# Mutants of a minibinder against VF530

The target is the DNA-binding protein VF530 from Pseudoalteromonas.

Target sequence: MNNKELYASNPLTGVKLEQVVIELVDQYGWEILHAYLQLNCLKTNPSIESTVKFLKKTVWAQEKVENFYLYRLKNLPKPDDVQYELPPRDRIIPEGQVPGTPCELSFTDAKRIQAKKAAKDRARTRKQRSTPQNPWGN

Starting binder sequence: SLAGQPLSGADAREIARRLDEAFLHMTPSLSLIDAFDRMRAGEPSTVAAAVKDLDDDDALVVYRLVRRYRAEQQ

A model of the two together, with the target as the first chain:
Amino acid sequence: MNNKELYASNPLTGVKLEQVVIELVDQYGWEILHAYLQLNCLKTNPSIESTVKFLKKTVWAQEKVENFYLYRLKNLPKPDDVQYELPPRDRIIPEGQVPGTPCELSFTDAKRIQAKKAAKDRARTRKQRSTPQNPWGN
Amino acid sequence: SLAGQPLSGADAREIARRLDEAFLHMTPSLSLIDAFDRMRAGEPSTVAAAVKDLDDDDALVVYRLVRRYRAEQQ
Repeated sequence: MNNKELYASNPLTGVKLEQVVIELVDQYGWEILHAYLQLNCLKTNPSIESTVKFLKKTVWAQEKVENFYLYRLKNLPKPDDVQYELPPRDRIIPEGQVPGTPCELSFTDAKRIQAKKAAKDRARTRKQRSTPQNPWGN
Repeated sequence: SLAGQPLSGADAREIARRLDEAFLHMTPSLSLIDAFDRMRAGEPSTVAAAVKDLDDDDALVVYRLVRRYRAEQQ
């Protein structure tokens, strides 16, 4: 019953994945989240339910979202390498580190990121599909 | 740490296969596509070499795939 003493300072402790997604969407919106995380489920008809469903079955994506929650929404200092190698929920956050005000993410930079992505994808596609063995796994 | 661990050619190909599947669900950067190509060819000999030139967010994806794969081998 010491239940959560070891991880008491970790903002993810006791927080369900659905709540993580809700808080991120409330703070940043789908467009900014997609620009920073680059997950397709955040762009095409996104919803809390569909996103949670995808993240539950896709561990690398779940950890990417949880990392964003810790270091952007909760604005904790970046972890050292030892903690970074652990899943976000298993990290021990030093007691002196407490959640701060969510990082202000630039809406202009989010749009710039999307524009860079679109231009890069167009250039790659224009490579003339003469050998269109797209690395996206056809 | 994970970065310093060796990565055989066969393991690199398997990580590349998993990364290719991840690409169905994300928009990878050109750097991540390049890392995929190198791993598919079996070129990197360490995890650090596999993530060379990737930013932290892209390296995270590769590290998580490697960690999961290594756990399956235990």

All structures and outcomes here are computed predictions, not experimental measurements.

## 1. Asp57Ala

What is the binding outcome of Asp57Ala, in helix 4 of the binder?

A large predicted reduction, so the starting design stays. Asp57 only grazes target Lys64, yet with alanine the binder can no longer be placed reliably on the target. The mutation removes a charged, polar group, but so faint a contact does not explain so large an effect.

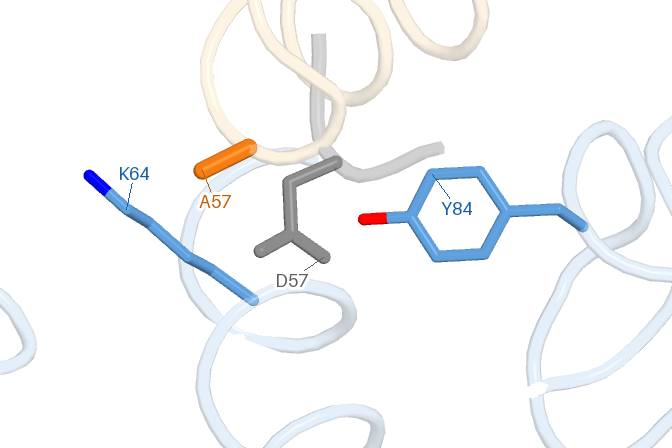
Asp57Ala with target Lys64 and Tyr84, showing the old side chain in gray, the new one in orange and target residues in blue. Each close-up shows one of several predicted models, with close polar atoms joined by dashes; a bond that most other predictions lack is treated as absent in the text.

## 2. Asp34Arg

Is Asp34Arg, in binder helix 2, deleterious to binding of the target?

No; it is predicted to be advantageous, and it is carried forward. Aspartate has no lasting contact with the target, whereas arginine just reaches target Thr125. The longer, positive side chain may suit a target helix that also carries the acidic Asp121, though the new contact is light.

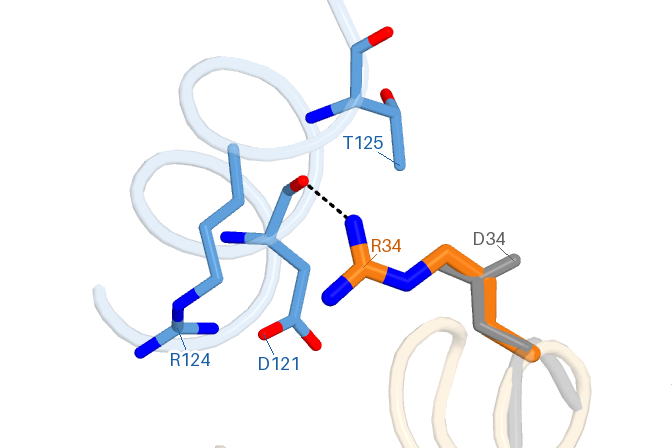
Asp34Arg with target Asp121, Arg124 and Thr125, the old binder laid onto the new pose.

## 3. Asp57Tyr

Does Asp57Tyr confer improved recognition of the target?

No, predicted recognition worsens against the best design so far, and Asp57 stays. Aspartate here brushes target Asn67 and Tyr84. Tyrosine lies against target Lys64, Asn67 and Phe68 and hydrogen-bonds to Asn67, while binder Val61 loses its contact with Lys64. The ring may be too bulky to fit without disturbing its neighbors.

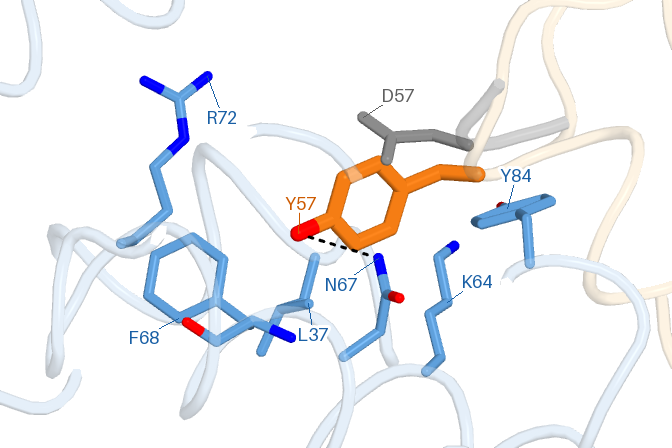
Asp57Tyr with target residues including Lys64, Asn67 and Phe68.

## 4. His25Phe

Is His25Phe, in binder helix 1, an upgrade?

No, it is modelled as a severe downgrade and is dropped. His25 rests against target Phe54 and Trp60, and its backbone hydrogen-bonds to that of target Asn40. Phenylalanine looks a natural partner for those rings, but the mutant has no dependable bound arrangement. The position may need some polarity.

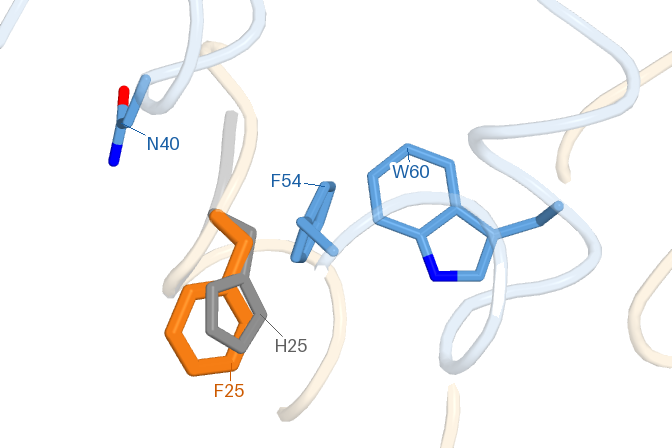
His25Phe laid onto the earlier design's pose, with target Asn40, Phe54 and Trp60.

## 5. Asp56Lys

How would Asp56Lys, in helix 4, change the binder's engagement with the target?

It is predicted to weaken engagement and is not kept. Asp56 forms a salt bridge with target Lys78, and lysine pairs with target Asp81 instead. Both contact target Tyr84 and share a backbone hydrogen bond with it. The salt bridges seem not to be interchangeable, perhaps because a positive charge sits poorly near Lys78.

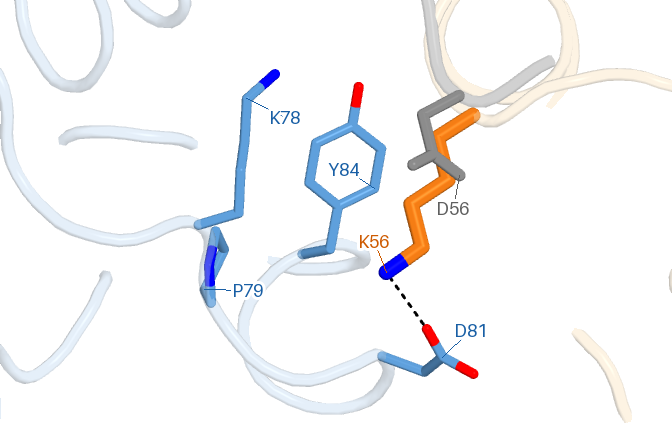
Asp56Lys with target Lys78, Pro79, Asp81 and Tyr84.

## 6. Arg64Lys

Does Arg64Lys, in helix 4, reduce the binder's affinity for the target?

Yes, it sharply reduces predicted affinity and is rejected. Lysine keeps the contact with target Trp60 and the salt bridge to target Glu63, but loses arginine's hydrogen bonds to the target backbone at Glu85 and Leu86. Binder Ala3, His25 and Thr27 also lose contacts, though others appear elsewhere. Both side chains put a positive charge near target Arg91, and lysine plausibly bears that repulsion with less to offset it.

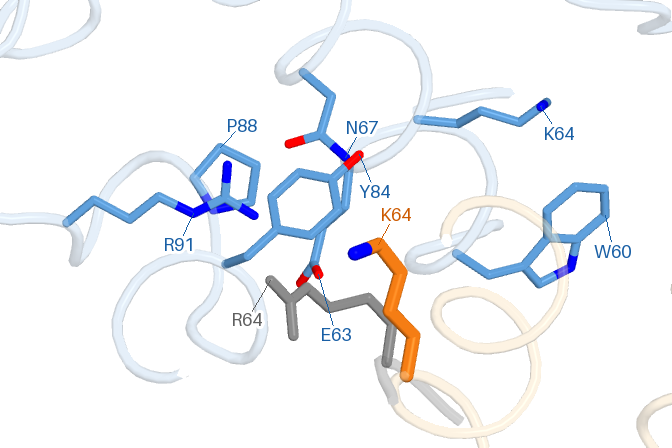
Arg64Lys with target residues including Trp60, Glu63 and Arg91.

## 7. Asp56Phe and Arg68Gln

What is the binding outcome of combining Asp56Phe and Arg68Gln in binder helix 4?

A predicted improvement, and both mutations are carried forward. Phe56 gives up the salt bridge to target Lys78 but nestles among target Asn67, Tyr71, Lys78, Pro79 and Tyr84, whose rings and aliphatic carbons suit an aromatic side chain. Gln68, like the arginine before it, only skims target Val59. Binder Leu30 and Arg34 also gain contacts with target Asp121. The new packing is a tempting explanation, but neither mutation is tested alone, so the credit belongs to the pair.

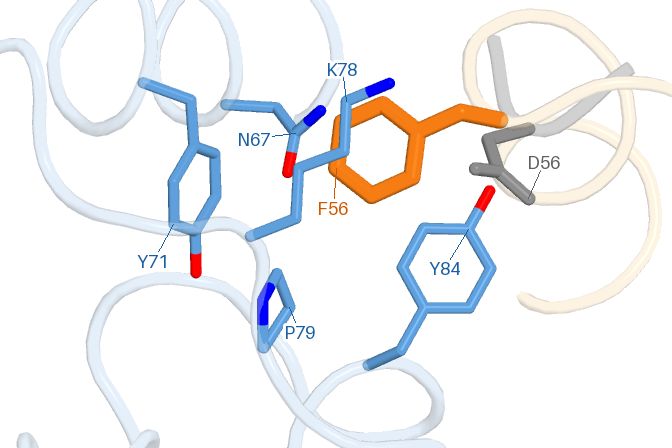
Asp56Phe with target Asn67, Tyr71, Lys78, Pro79 and Tyr84.

## 8. Arg64Ser

Is Arg64Ser deleterious to binding of the target?

No; it is computed to be advantageous and joins the best design so far. Arg64 at this stage lies against target Val59, Trp60 and Glu63, with a salt bridge to Glu63. Serine still touches Trp60 and hydrogen-bonds to Glu63, while binder Arg67 takes over the salt bridge. The recently gained contacts with target Asp121 lapse. Unlike lysine, serine may benefit from satisfying Glu63 without bringing a long, positive side chain toward target Arg91.

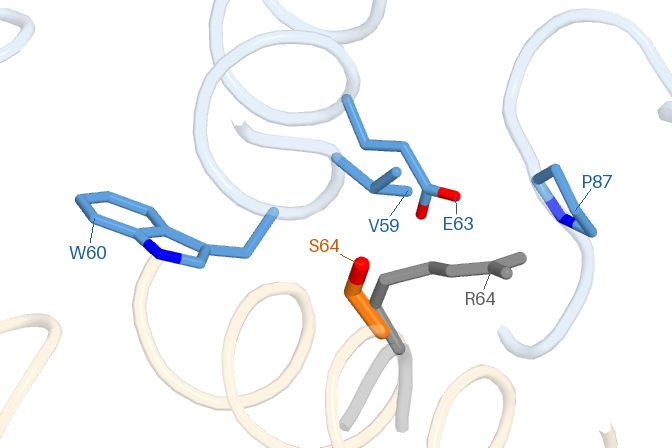
Arg64Ser with target Val59, Trp60, Glu63 and Pro87.

## 9. Ala3Tyr and Leu60Gln

Do Ala3Tyr, in the binder's opening loop, and Leu60Gln, in helix 4, confer improved recognition?

No; predicted recognition is essentially unaffected, and neither is kept. Binder position 3 retains its backbone hydrogen bond with target Glu85. Gln60 preserves leucine's contacts with target Glu63, Lys64 and Tyr84, loses the one with Asn67 and adds a hydrogen bond to the target backbone at Trp60. Gains and losses may cancel.

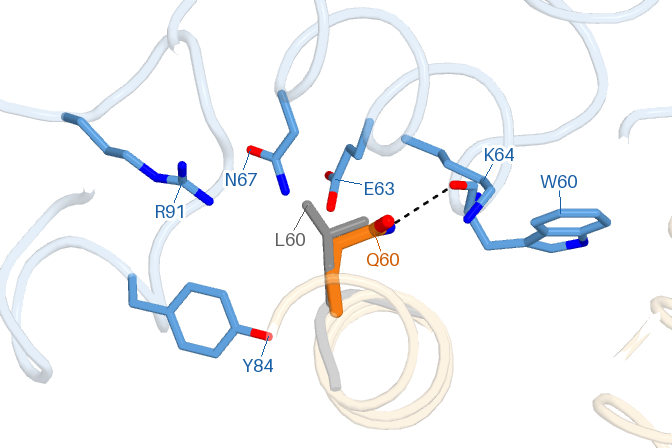
Leu60Gln with target residues including Trp60, Glu63, Lys64, Asn67 and Tyr84.

## 10. Leu30Met

Is Leu30Met, in binder helix 2, an upgrade?

No, the prediction is more of a sidegrade, so Leu30 stays. Both side chains lean on target Asp121. They are hydrophobic and similar in size, so methionine probably offers that acidic residue nothing new.

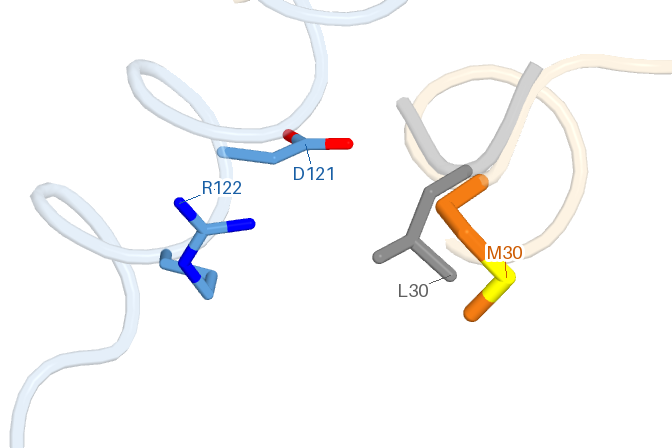
Leu30Met with target Asp121 and Arg122.

## 11. Ser31Lys and Asp58Glu

How would Ser31Lys, in helix 2, and Asp58Glu, in helix 4, change the binder's engagement with the target?

They leave modelled engagement about unchanged and are not adopted. Ser31 hydrogen-bonds to target Asp121 and Arg124, whereas lysine finds no regular partner. Asp58 has a salt bridge to target Lys117, whereas glutamate merely brushes target Lys64. These polar links may be worth little because water competes for them, although the contacts alone do not explain the tolerance.

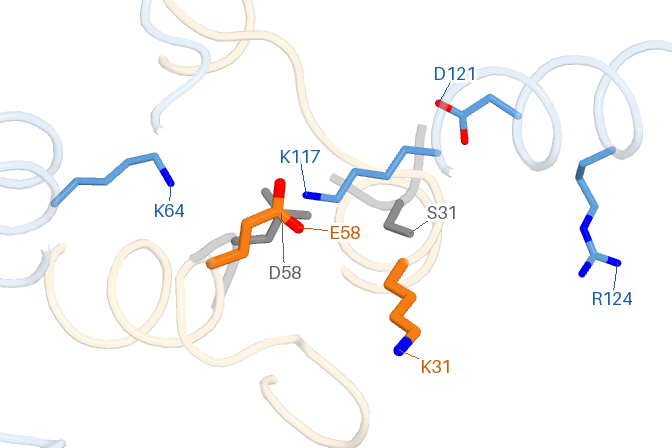
Ser31Lys and Asp58Glu with target Lys64, Lys117, Asp121 and Arg124.

## 12. Asp57Asn

Does Asp57Asn reduce the binder's affinity for the target?

No, it leaves expected affinity about as is, and Asp57 remains. Both residues lightly touch target Lys64 and Asn67, though only aspartate reaches target Tyr84. Set beside alanine and tyrosine, asparagine suggests that a compact polar side chain matters more here than a negative charge.

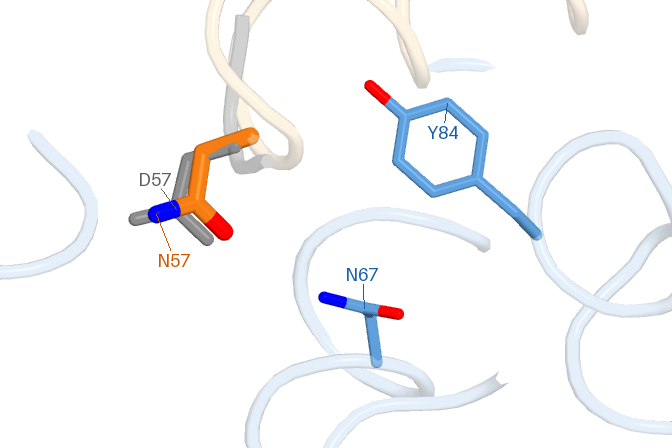
Asp57Asn with target Asn67 and Tyr84.

## 13. Thr27Ile

What is the binding outcome of Thr27Ile, in the loop after binder helix 1?

No meaningful shift is predicted, and Thr27 stays. Both residues sit against target Gln38 and form a main-chain hydrogen bond with it. That bond needs no side-chain hydroxyl, and isoleucine's similar branching probably preserves the fit.

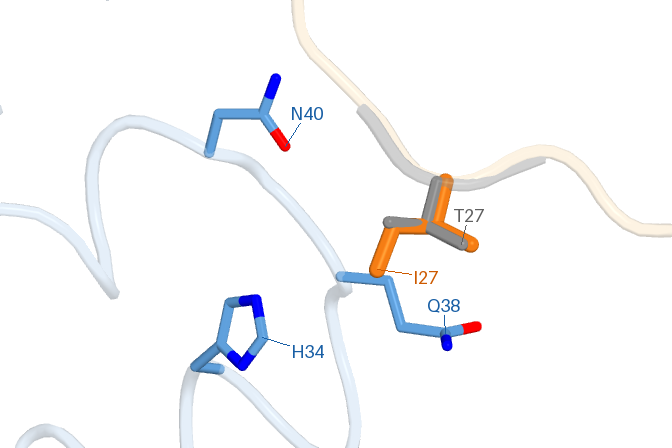
Thr27Ile with target His34, Gln38 and Asn40.

## 14. Arg67Pro

Is Arg67Pro, in binder helix 4, deleterious to binding of the target?

Yes, it is predicted to be deleterious and is discarded. Arg67 forms a salt bridge with target Glu63, hydrogen-bonds to the target backbone at Glu85 and lies along Leu86 and Pro87. Proline holds none of these contacts. The binder shifts and its Arg70 takes over much of the role, apparently without making up the loss. Proline may also distort the helix, since it lacks a backbone amide hydrogen.

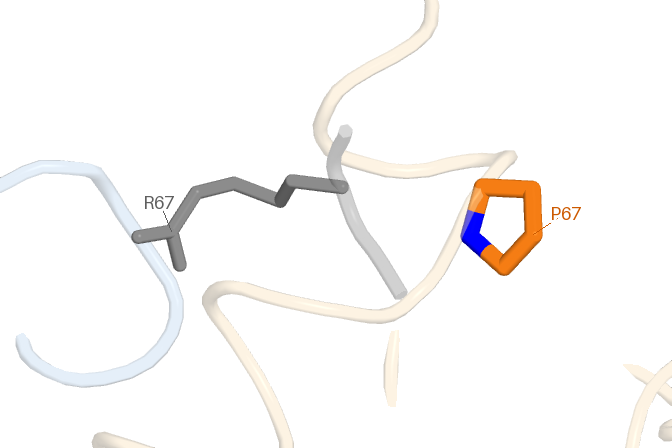
Arg67Pro, with the old binder laid onto the new pose.

## 15. His25Asp

Does His25Asp confer improved recognition of the target?

No; computed recognition is about the same, so His25 stays. Aspartate keeps both the backbone hydrogen bond with target Asn40 and the contacts with target Phe54 and Trp60. Given how phenylalanine fares, polarity seems to matter more here than a ring.

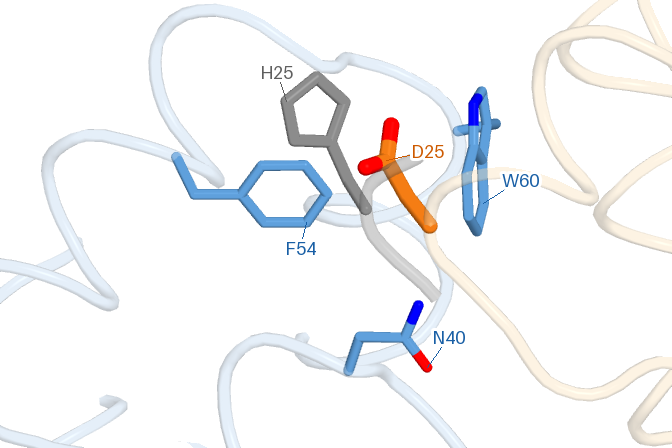
His25Asp with target Asn40, Phe54 and Trp60.

## 16. Asp53Ser

Is Asp53Ser, in the loop before binder helix 4, an upgrade?

No, it is a predicted sidegrade and is not kept. Asp53 rests against target Arg124 and forms a salt bridge with it, while serine hardly reaches it. This charge pair appears dispensable.

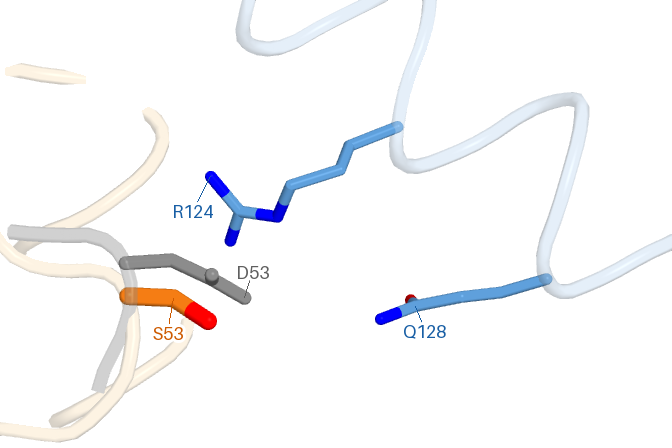
Asp53Ser with target Arg124 and Gln128.

## The best design and what the target wants

Mutant 8 is the best overall. It carries Asp34Arg, Asp56Phe, Arg64Ser and Arg68Gln, has a confidently modelled interface and is predicted to bind far better than the start.

Its sequence: SLAGQPLSGADAREIARRLDEAFLHMTPSLSLIRAFDRMRAGEPSTVAAAVKDLDFDDALVVYSLVRQYRAEQQ

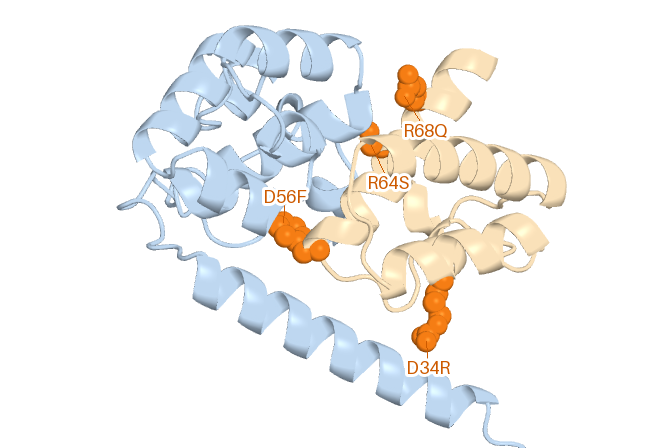
The whole final complex, with the target in pale blue, the binder in pale orange and side chains that differ from the start as orange spheres.

The predictions favor an interface built on binder helix 4. Phenylalanine at 56, tested only alongside Gln68, fits against target Tyr71, Pro79 and Tyr84. A small, polar serine at 64 and an arginine at 67 share target Glu63, with the arginine also holding the target from Glu85 to Pro87. Nonpolar binder residues Ala22, Met26, Val61 and Leu65 surround target Trp60, though none is varied here.

Elsewhere on the binder, the predictions favor arginine over aspartate at 34, aspartate or asparagine at 57, and a polar residue at 25, with the backbone at 25 and 27 bonded to target Asn40 and Gln38. Binder positions 3, 27, 30, 31, 53, 58 and 60 tolerate the mutations tried without benefiting. The predictions argue against phenylalanine at 25, lysine at 56 or 64, alanine or tyrosine at 57, and proline at 67.